# Antibody mutations against a plasmid stabilization system family protein

The target's only tryptophan sits on a helix at one edge of the site, which stretches across a neighbouring helix to a short strand. The target is a plasmid stabilization system family protein from the Rhizobium/Agrobacterium group, and the binder was an antibody Fv. Nothing was measured: all structures were predicted, and each outcome reflects a computed assessment of the interface.

Target sequence: MTRPLIIHPDAAGELNDLYDYIAERSGSDRAWSYVSAVKSFLADLCAYPERGSLRSGAVDGLRIIGFRRRLSIAFVAREGDVLVLGFFYAGRNIDAALLDQRANPTEGP

Starting binder: VH: QVQLVESGGNVVQPGRSLRLSCTASGFNIFHKFMHWVRQAPDKGLEWVAIINGFLGVTFYADSVKGRFTISRDNSKDTLYLQMNSLRAEDTAVYYCAKGLYKGGSVHYMGVWGQGTTVTVSS VL: DIQMTQSPSTLSASVGDRVTITCRASQSIFGSVAWYQQKPGKAPKLLIYKASTLQSGVPSRFSGSGSGTEFTLTISGLQPDDFATYYCQQAYWPATFGQGTKVEIK

Predicted starting complex, target first:
């Protein structure tokens, strides 16, 4: 059974920024192709969400999975969904404090 | 020049539906974060909904979940808000706004339309 | 949801005054604050984002400060164009606004 994908709005902002970054350097066709492939990968992730590396820390069940060497995707597989918490491209450090904030909102999602 | 123009506001009875439109000029809305924000008479601002159509991201305030739908038509650079099961407390000026992605947030609103007025009364 | 509490609700001031408006968040929001100006019958206008960064085209007499839970908007040398209502907004999920501060002519 495939859990629905939820992308935290600010994580979606990071993916949008990645589109702009690639478009400026390599053109809009390549940016569109790359980000579309990320979206397809996320859809597949929802079918088999026990992938990637579990990370110990403040965010319970946090997993990091790589996409094409340059992108790290932070997510949690929850009982009812898969929540994407962040995108970290081209050697950006994974920000655990940011991910903790995104995983634990006061009233949801 | 970046500009947003809302339309579709009207006076309607409770339980009815309305569809608001927001036409963008000077930019393409396809991969931008777009918001609806409302303001009841003599009240403050209330965020209603956000969309990024390219990423398939939509979210709603709890007060409108299940009743309102945010959508867009990229060929017309137009944002929509479908409002069903309208209530008296939905009476407000409705603004569309373009998000600025800054500091890890999509919720800073840098460009606003002039608003369209919805009145729900019997 | 994160609540934003603004004070004062109404403020009377004269041209040239230094005006300070305070906004308090119900939990830490790590500097994720915007300030908006709204005149009657008009849409809000973004003044400041990230607590202290001035939006392009906004006069330098506007400044913002704060972190954690307490934030201020300061207007140094109030001008006639500055009589308006001001809103703070937290930029976390989901976005919420303070109730507004009306700045009136004394």
């Amino acid at each position: 059974m495939t859990r629905p994908l939820i992308i935290h709005p600010d994580a979606a902002g990071e993916l949008n920024d990645l589109y702009d970054y690639i478009a400026e350097r390599s053109g809009s066709d390549r940016a569109w192709s790359y980000v579309s492939a990320v979206k397809s990968f996320l859809a597949d992730l929802c079918a088999y969400p026990e992938r990637g590396s579990l990370r110990s820390g403040a965010v319970d069940g946090l997993r990091i999975i790589g996409f094409r060497r340059r992108l790290s995707i932070a997510f949690v597989a929850r009982e009812g969904d898969v929540l994407v918490l962040g995108f970290f491209y081209a050697g950006r450090n994974i920000d655990a404090a940011l991910l903790d904030q995104r995983a634990n909102p006061t009233e949801g999602p | 020049q970046v500009q947003l123009v809302e339309s579709g506001g009207n006076v309607v009875q409770p339980g009815r539906s309305l569809r608001l439109s927001c036409t963008a000029s000077g930019f393409n809305i396809f991969h931008k974060f777009m918001h609806w924000v409302r303001q009841a008479p003599d009240k403050g601002l209330e965020w209603v909904a956000i969309i990024n159509g390219f990423l398939g991201v939509t979210f709603y305030a709890d007060s409108v979940k299940g009743r309102f739908t945010i959508s867009r038509d990229n060929s017309k650079d137009t944002l929509y808000l479908q409002m069903n099961s309208l209530r008296a407390e939905d009476t407000a000026v409705y603004y569309c706004a373009k998000g600025l992605y800054k500091g890890g947030s999509v919720h800073y609103m840098g460009v606003w339309g002039q608003g369209t007025t919805v009145t729900v009364s019997s | 949801d994160i609540q934003m509490t603004q004070s004062p609700s109404t403020l009377s001031a004269s041209v040239g005054d230094r005006v300070t408006i305070t906004c308090r968040a119900s939990q830490s929001i790590f500097g994720s604050v915007a300030w908006y100006q709204q005149k009657p019958g008009k849409a809000p206008k973004l003044l400041i984002y990230k607590a202290s960064t001035l939006q392009s085209g906004v006069p330098s007499r506007f400044s913002g400060s704060g972190s954690g839970t307490e934030f201020t908007l300061t207007i140094s040398g109030l001008q006639p164009d500055d009589f308006a209502t001001y809103y703070c907004q937290q930029a976390y999920w989901p976005a919420t606004f303070g109730q507004g501060t009306k700045v009136e002519i004394k």

Numbering is sequential along each chain, not by an antibody scheme. Binder residues are marked heavy or light; all others belong to the target. Each variant was compared with its parent, the best design up to that point.

## Heavy V57T/S105N

With heavy V57T/S105N in place, the binder was predicted to underperform the parent by far. Heavy Val57 in CDR-H2 had grazed Ile7 and Ala12, and heavy Ser105 in CDR-H3 had grazed Asp10. The variant could not be placed confidently, and such slight contacts do not explain the drop.

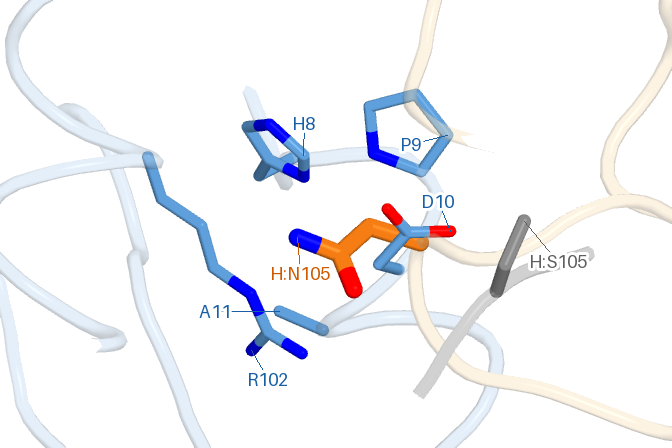
Heavy S105N near Asp10 and Arg102, overlaid on the parent's pose, with the old side chain gray, the new orange and target residues blue. In every panel, a dashed line is a polar contact in that particular model; the text goes by what most predictions agree on, which may be fewer bonds.

## Heavy M34I/Y101S/V106Y

The heavy M34I/Y101S/V106Y variant probably bound less strongly, by prediction. In CDR-H3, heavy Tyr101 had covered Gly13, Glu14 and Asp17, while heavy Val106 had met Pro9 and made a backbone hydrogen bond to Asp10. Heavy Met34 had no steady contact. No reliable pose emerged, leaving the cause unresolved.

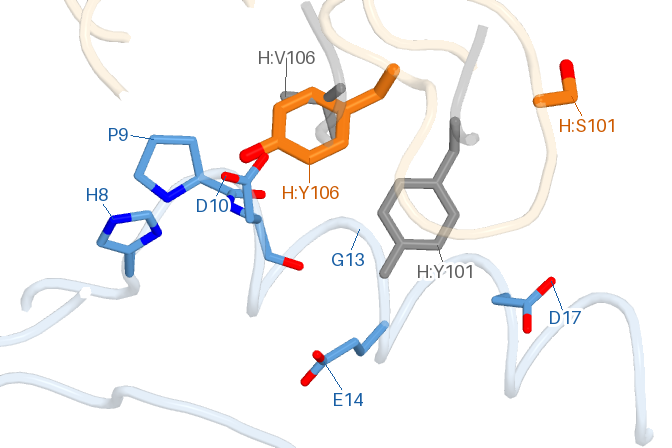
Heavy Y101S/V106Y near Pro9, Gly13 and Asp17, overlaid on the parent's pose.

## Heavy F33W/S105Q and light P94Y

The computed verdict on heavy F33W/S105Q with light P94Y was essentially unchanged binding. In CDR-H1, heavy Phe33 had touched Ala12, Gly13 and Asn16; tryptophan retained only Ala12. Heavy Gln105 still grazed Asp10. The pose shifted, and light Tyr94 and heavy His107 reached Pro9 as heavy Phe59 left it, so gains may have offset losses. The parent was retained.

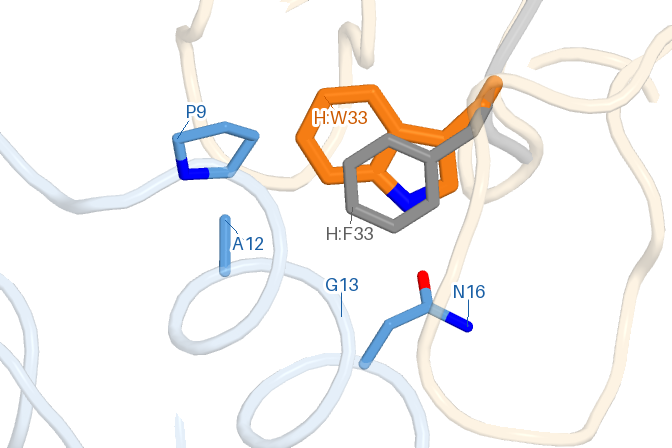
Heavy F33W beside Ala12, Gly13 and Asn16.

## Heavy H31W/F33G/F59Y

Carrying heavy H31W/F33G/F59Y, the binder fell far below the parent in prediction and lacked a dependable pose. Heavy His31 had engaged Asn16 and Tyr19, and heavy Phe59 had lain against Ile6, Pro9 and Pro109. Glycine at heavy 33 may have left a cavity over Ala12, although all three positions had been in contact.

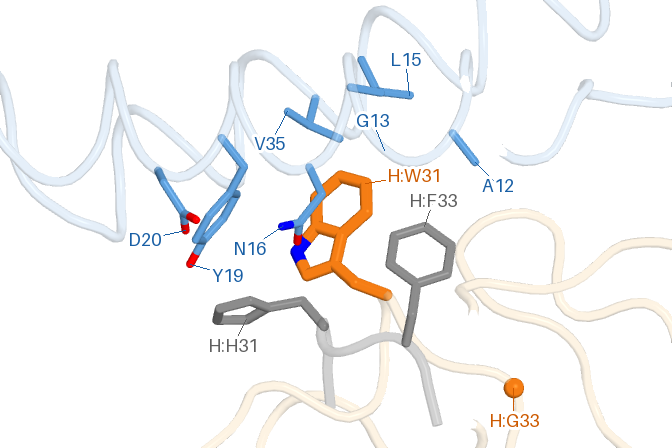
Heavy H31W/F33G near Ala12, Asn16 and Tyr19.

## Heavy Y101S/G103Y

The heavy Y101S/G103Y variant was expected to bind much less strongly. It removed the ring lying over Gly13 and added one at a CDR-H3 position without steady contact. Its placement was uncertain; losing a flexible glycine might have disturbed the loop.

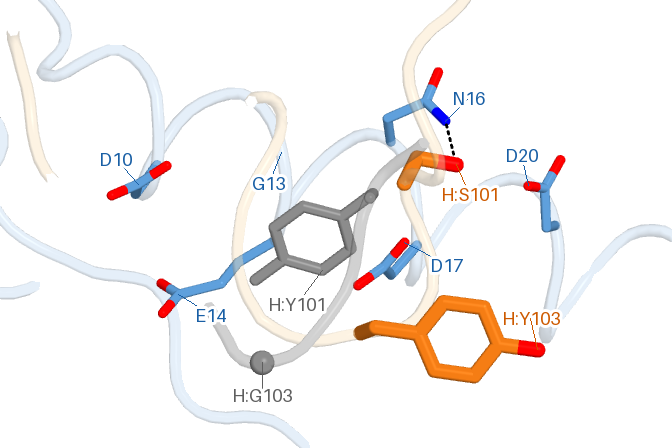
Heavy Y101S/G103Y near Gly13, Glu14 and Asp17.

## Heavy T58I/Y101S and light W93F

For heavy T58I/Y101S with light W93F, the predicted verdict was greatly improved binding, and this variant became the parent. In CDR-L3, light Phe93 kept the tryptophan's packing against His8 and Pro9, relinquished Pro109 and gained a backbone hydrogen bond to Asp10. Heavy His107 also bonded to Asp10, as heavy Val106 let go. Heavy Ser101 only brushed Asn16 and Asp20, and heavy 58 remained out of contact.

The smaller ring may have let the loops settle around Asp10, though no mutation was isolated. Heavy Tyr101 was evidently dispensable in this setting.

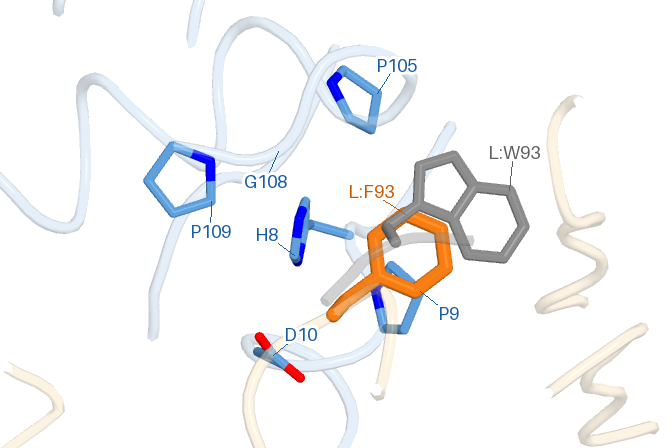
Light W93F beside His8, Pro9 and Asp10.

## Heavy G99D/G110D and light A95P

With heavy G99D/G110D and light A95P installed, the modelled binder did far worse than the parent. None of these positions contacted the target steadily before or after. Yet the pose moved, and packing was lost between heavy Phe54 and Lys39 and between heavy Phe59 and Ile6, suggesting an indirect effect through loop shape.

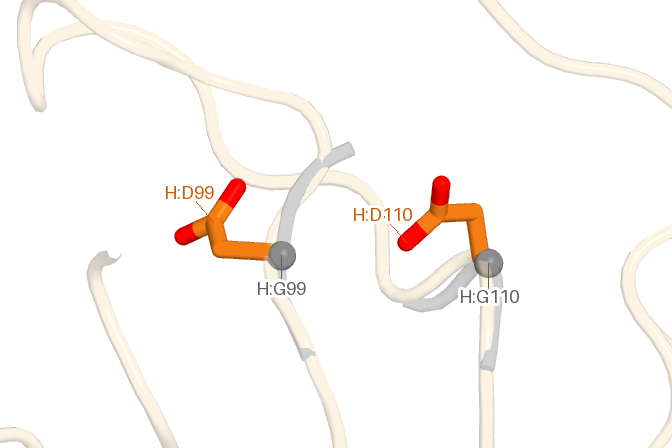
Heavy G99D/G110D, with the parent overlaid on the new pose and no target residue near enough to draw.

## Heavy V106A and light F93S/P94E

The variant combining heavy V106A with light F93S/P94E probably bound far less strongly, according to the model, which found no convincing pose. Heavy Val106 and light Pro94 had made only glancing contacts. Removing the light Phe93 ring from His8 and Pro9 was therefore a plausible, unproven cause.

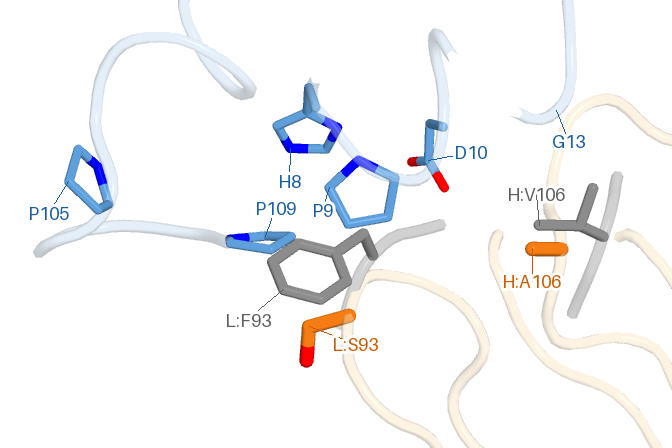
Light F93S and heavy V106A around His8, Pro9 and Asp10.

## Heavy F54Y/G104W and light F93I

The computed verdict on heavy F54Y/G104W with light F93I was sharply reduced binding, without a trustworthy pose. Heavy Phe54 in CDR-H2 had nestled against Trp32, Val35 and Lys39, where an added hydroxyl might fit poorly. However, the variant also put a bulky residue where heavy Gly104 had skimmed Asp17 and removed the ring beside Pro9.

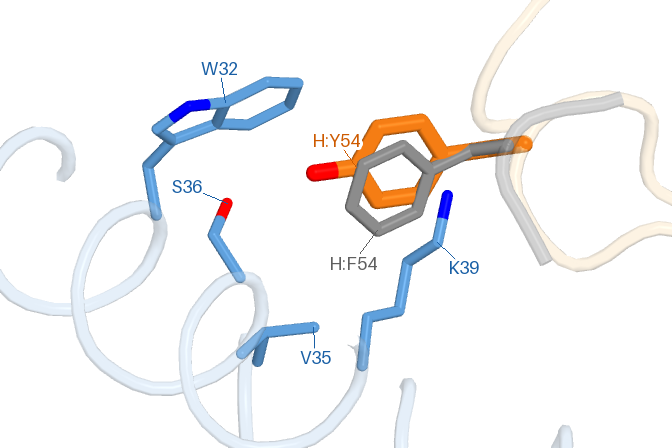
Heavy F54Y near Trp32, Val35 and Lys39, overlaid on the parent's pose.

## Heavy L55Y and light Y92G/F93R

With heavy L55Y and light Y92G/F93R, the binder was predicted to trail the parent badly, and its position was unresolved. Heavy Leu55 had rested on Ala12, and light Tyr92 had brushed Asp10 and Gln101. Tyrosine may have crowded Ala12, while arginine offered no aromatic face to Pro9.

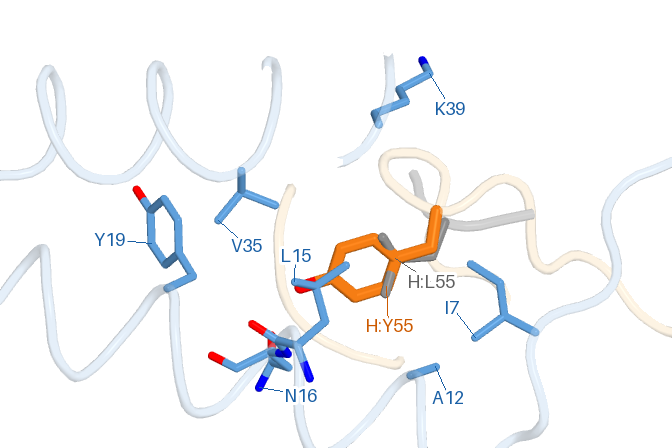
Heavy L55Y near Ala12, Leu15 and Tyr19.

## Heavy V57K/F59L and light P94F

The heavy V57K/F59L and light P94F variant was expected to bind far more weakly and gave no reliable pose. Heavy Val57 had touched Pro9, heavy Phe59 had spanned Ile6 through Pro9, and light Pro94 had grazed Pro105. Adding charge and removing a ring may both have been unsuitable for this largely nonpolar patch.

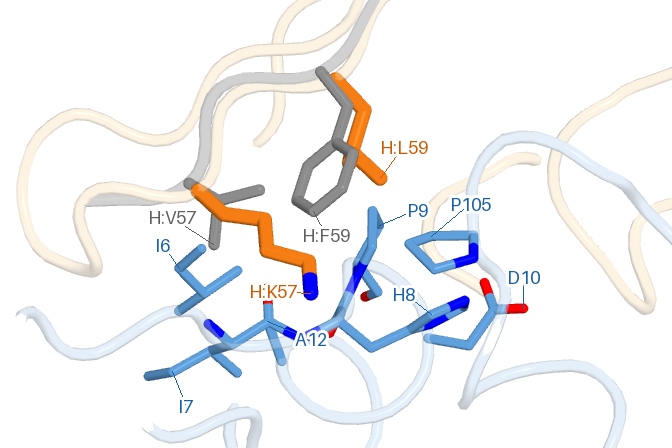
Heavy V57K/F59L near Ile6, Ile7 and Pro9, overlaid on the parent's pose.

## Heavy F54I/F59Y

The predicted verdict on heavy F54I/F59Y was greatly reduced binding. Heavy Ile54 touched Tyr19 and Trp32 but lost Val35 and Lys39. Heavy Tyr59 hydrogen-bonded to the Ile7 backbone, yet its packing shrank to Pro9 alone, and heavy His107 lost its bond to Asp10. New hydrogen bonds, including others to Asn16 and Tyr19, apparently could not replace the broad contact of two phenylalanines.

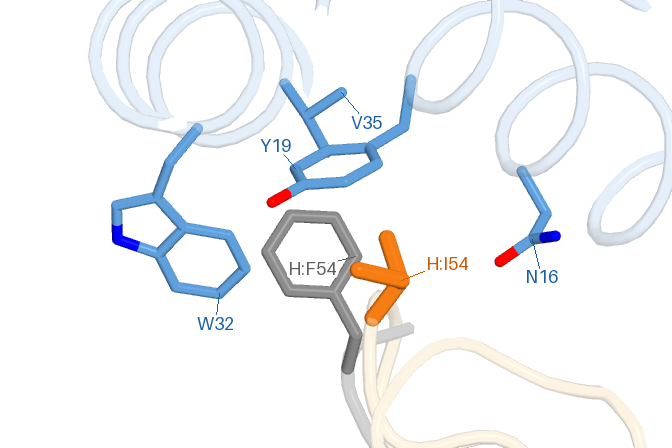
Heavy F54I near Tyr19, Trp32 and Val35, with the parent overlaid on the new pose.

## Heavy G53S/G56D and light A91G

With heavy G53S/G56D and light A91G in place, the binder was predicted to outperform the parent, which it replaced. Heavy 56, previously without steady contact, formed a salt bridge to Lys39, although heavy Phe54 stopped packing against that lysine. Heavy Ser53 stayed clear of the target, and light 91 still grazed Asp10. Charge pairing was the likeliest contributor, though it was not tested alone.

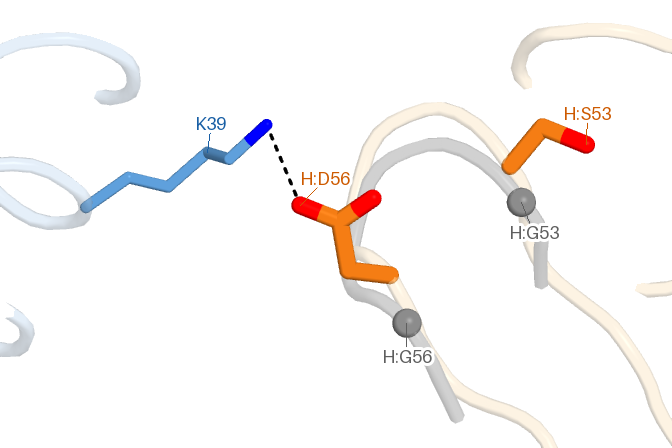
Heavy G53S/G56D near Lys39.

## Heavy F33M and light I29V

The variant with heavy F33M and light I29V probably bound more strongly, as modelled, and became the parent. Methionine kept Ala12 and Asn16 but released Gly13; light 29 made no steady contact in either form. The pose shifted, heavy Lys32 formed a salt bridge with Asp20, heavy His31 regained Tyr19, and heavy Phe54 regained Lys39. A flexible side chain may have allowed CDR-H1 to seat better along the helix.

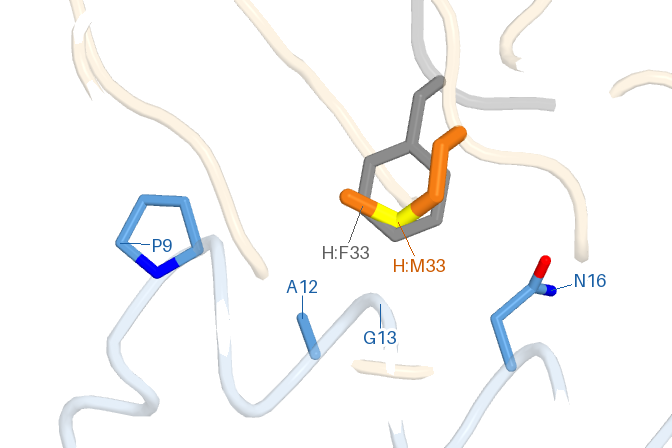
Heavy F33M beside Ala12, Gly13 and Asn16.

## Heavy G103D and light F93W

The computed verdict on heavy G103D with light F93W was much weaker binding. The restored tryptophan kept the phenylalanine's contacts with His8, Pro9 and Asp10. Heavy Asp103 turned a glancing contact with Asp17 into a backbone hydrogen bond, but brought like charges together. Heavy Phe54 lost Tyr19, and heavy Val57 lost Ile7 and Ala12. Either repulsion or the larger ring could have been responsible.

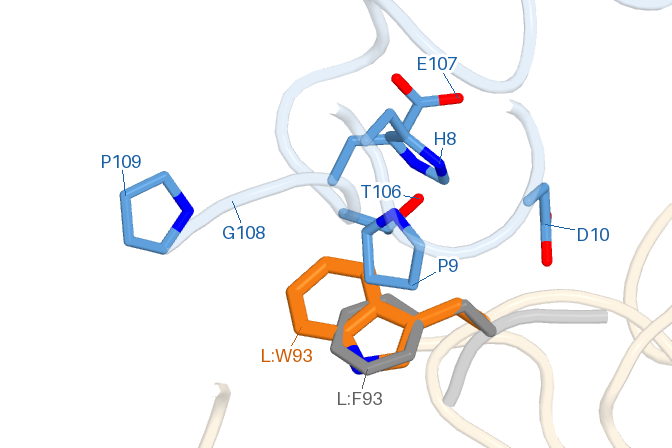
Light F93W beside His8, Pro9 and Asp10.

## Heavy H31I/G104M

With heavy H31I/G104M in place, the binder underperformed the parent in prediction. Heavy Ile31 kept Tyr19 and added Trp32 and a backbone hydrogen bond to Asn16. Heavy Met104, however, lost the glycine's backbone bond to Asp17, and heavy Ser105 left Asp10. The losses in CDR-H3 may have outweighed the gains in CDR-H1.

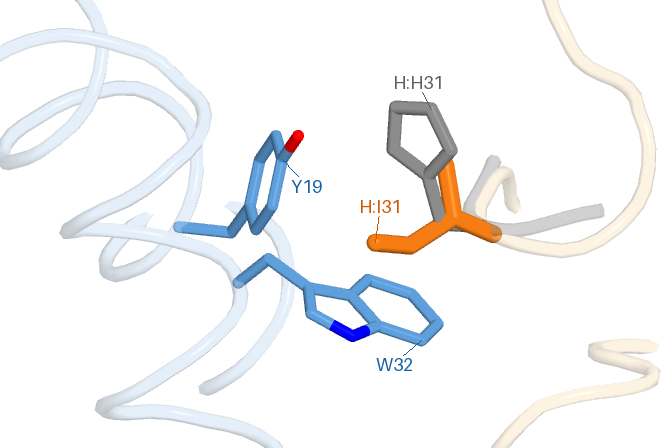
Heavy H31I beside Tyr19 and Trp32.

## What the target wants from a binder

The best design carried heavy F33M/G53S/G56D/T58I/Y101S and light I29V/A91G/W93F. It had a confidently modelled interface and was predicted to bind far better than the start.

Final binder: VH: QVQLVESGGNVVQPGRSLRLSCTASGFNIFHKMMHWVRQAPDKGLEWVAIINSFLDVIFYADSVKGRFTISRDNSKDTLYLQMNSLRAEDTAVYYCAKGLSKGGSVHYMGVWGQGTTVTVSS VL: DIQMTQSPSTLSASVGDRVTITCRASQSVFGSVAWYQQKPGKAPKLLIYKASTLQSGVPSRFSGSGSGTEFTLTISGLQPDDFATYYCQQGYFPATFGQGTKVEIK

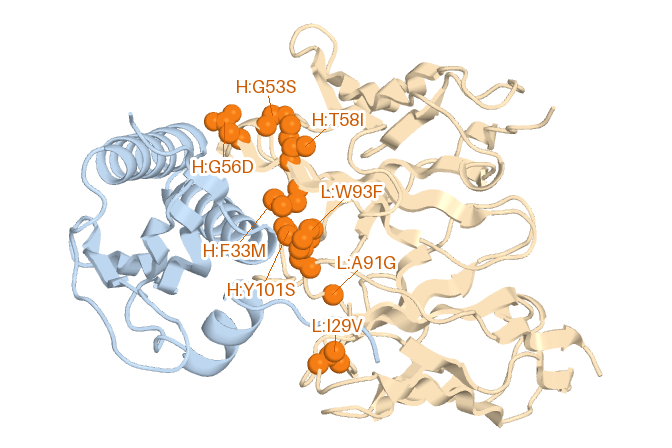
The final complex, with the target pale blue, the binder pale orange and mutated side chains as orange spheres.

Because mutations came in groups, the preferences at single positions remain inferences. The predictions favored phenylalanine at three places: heavy 54 against Tyr19, Trp32, Val35 and Lys39; heavy 59 against Ile6 and Pro9; and light 93 against His8 and Pro9. Between them, moderately sized nonpolar residues at heavy 33, 55 and 57 covered Ala12.

Around this core, the favored design paired heavy Asp56 with Lys39 and heavy Lys32 with Asp20. Hydrogen bonds joined heavy His107 and the light Phe93 backbone to Asp10, heavy Ser105 to Arg102, and the heavy Gly104 backbone to Asp17.

The predictions argued against replacing the three phenylalanines, even with other aromatics, against stripping the side chain from heavy 33, and against putting bulk or negative charge in place of the CDR-H3 glycines.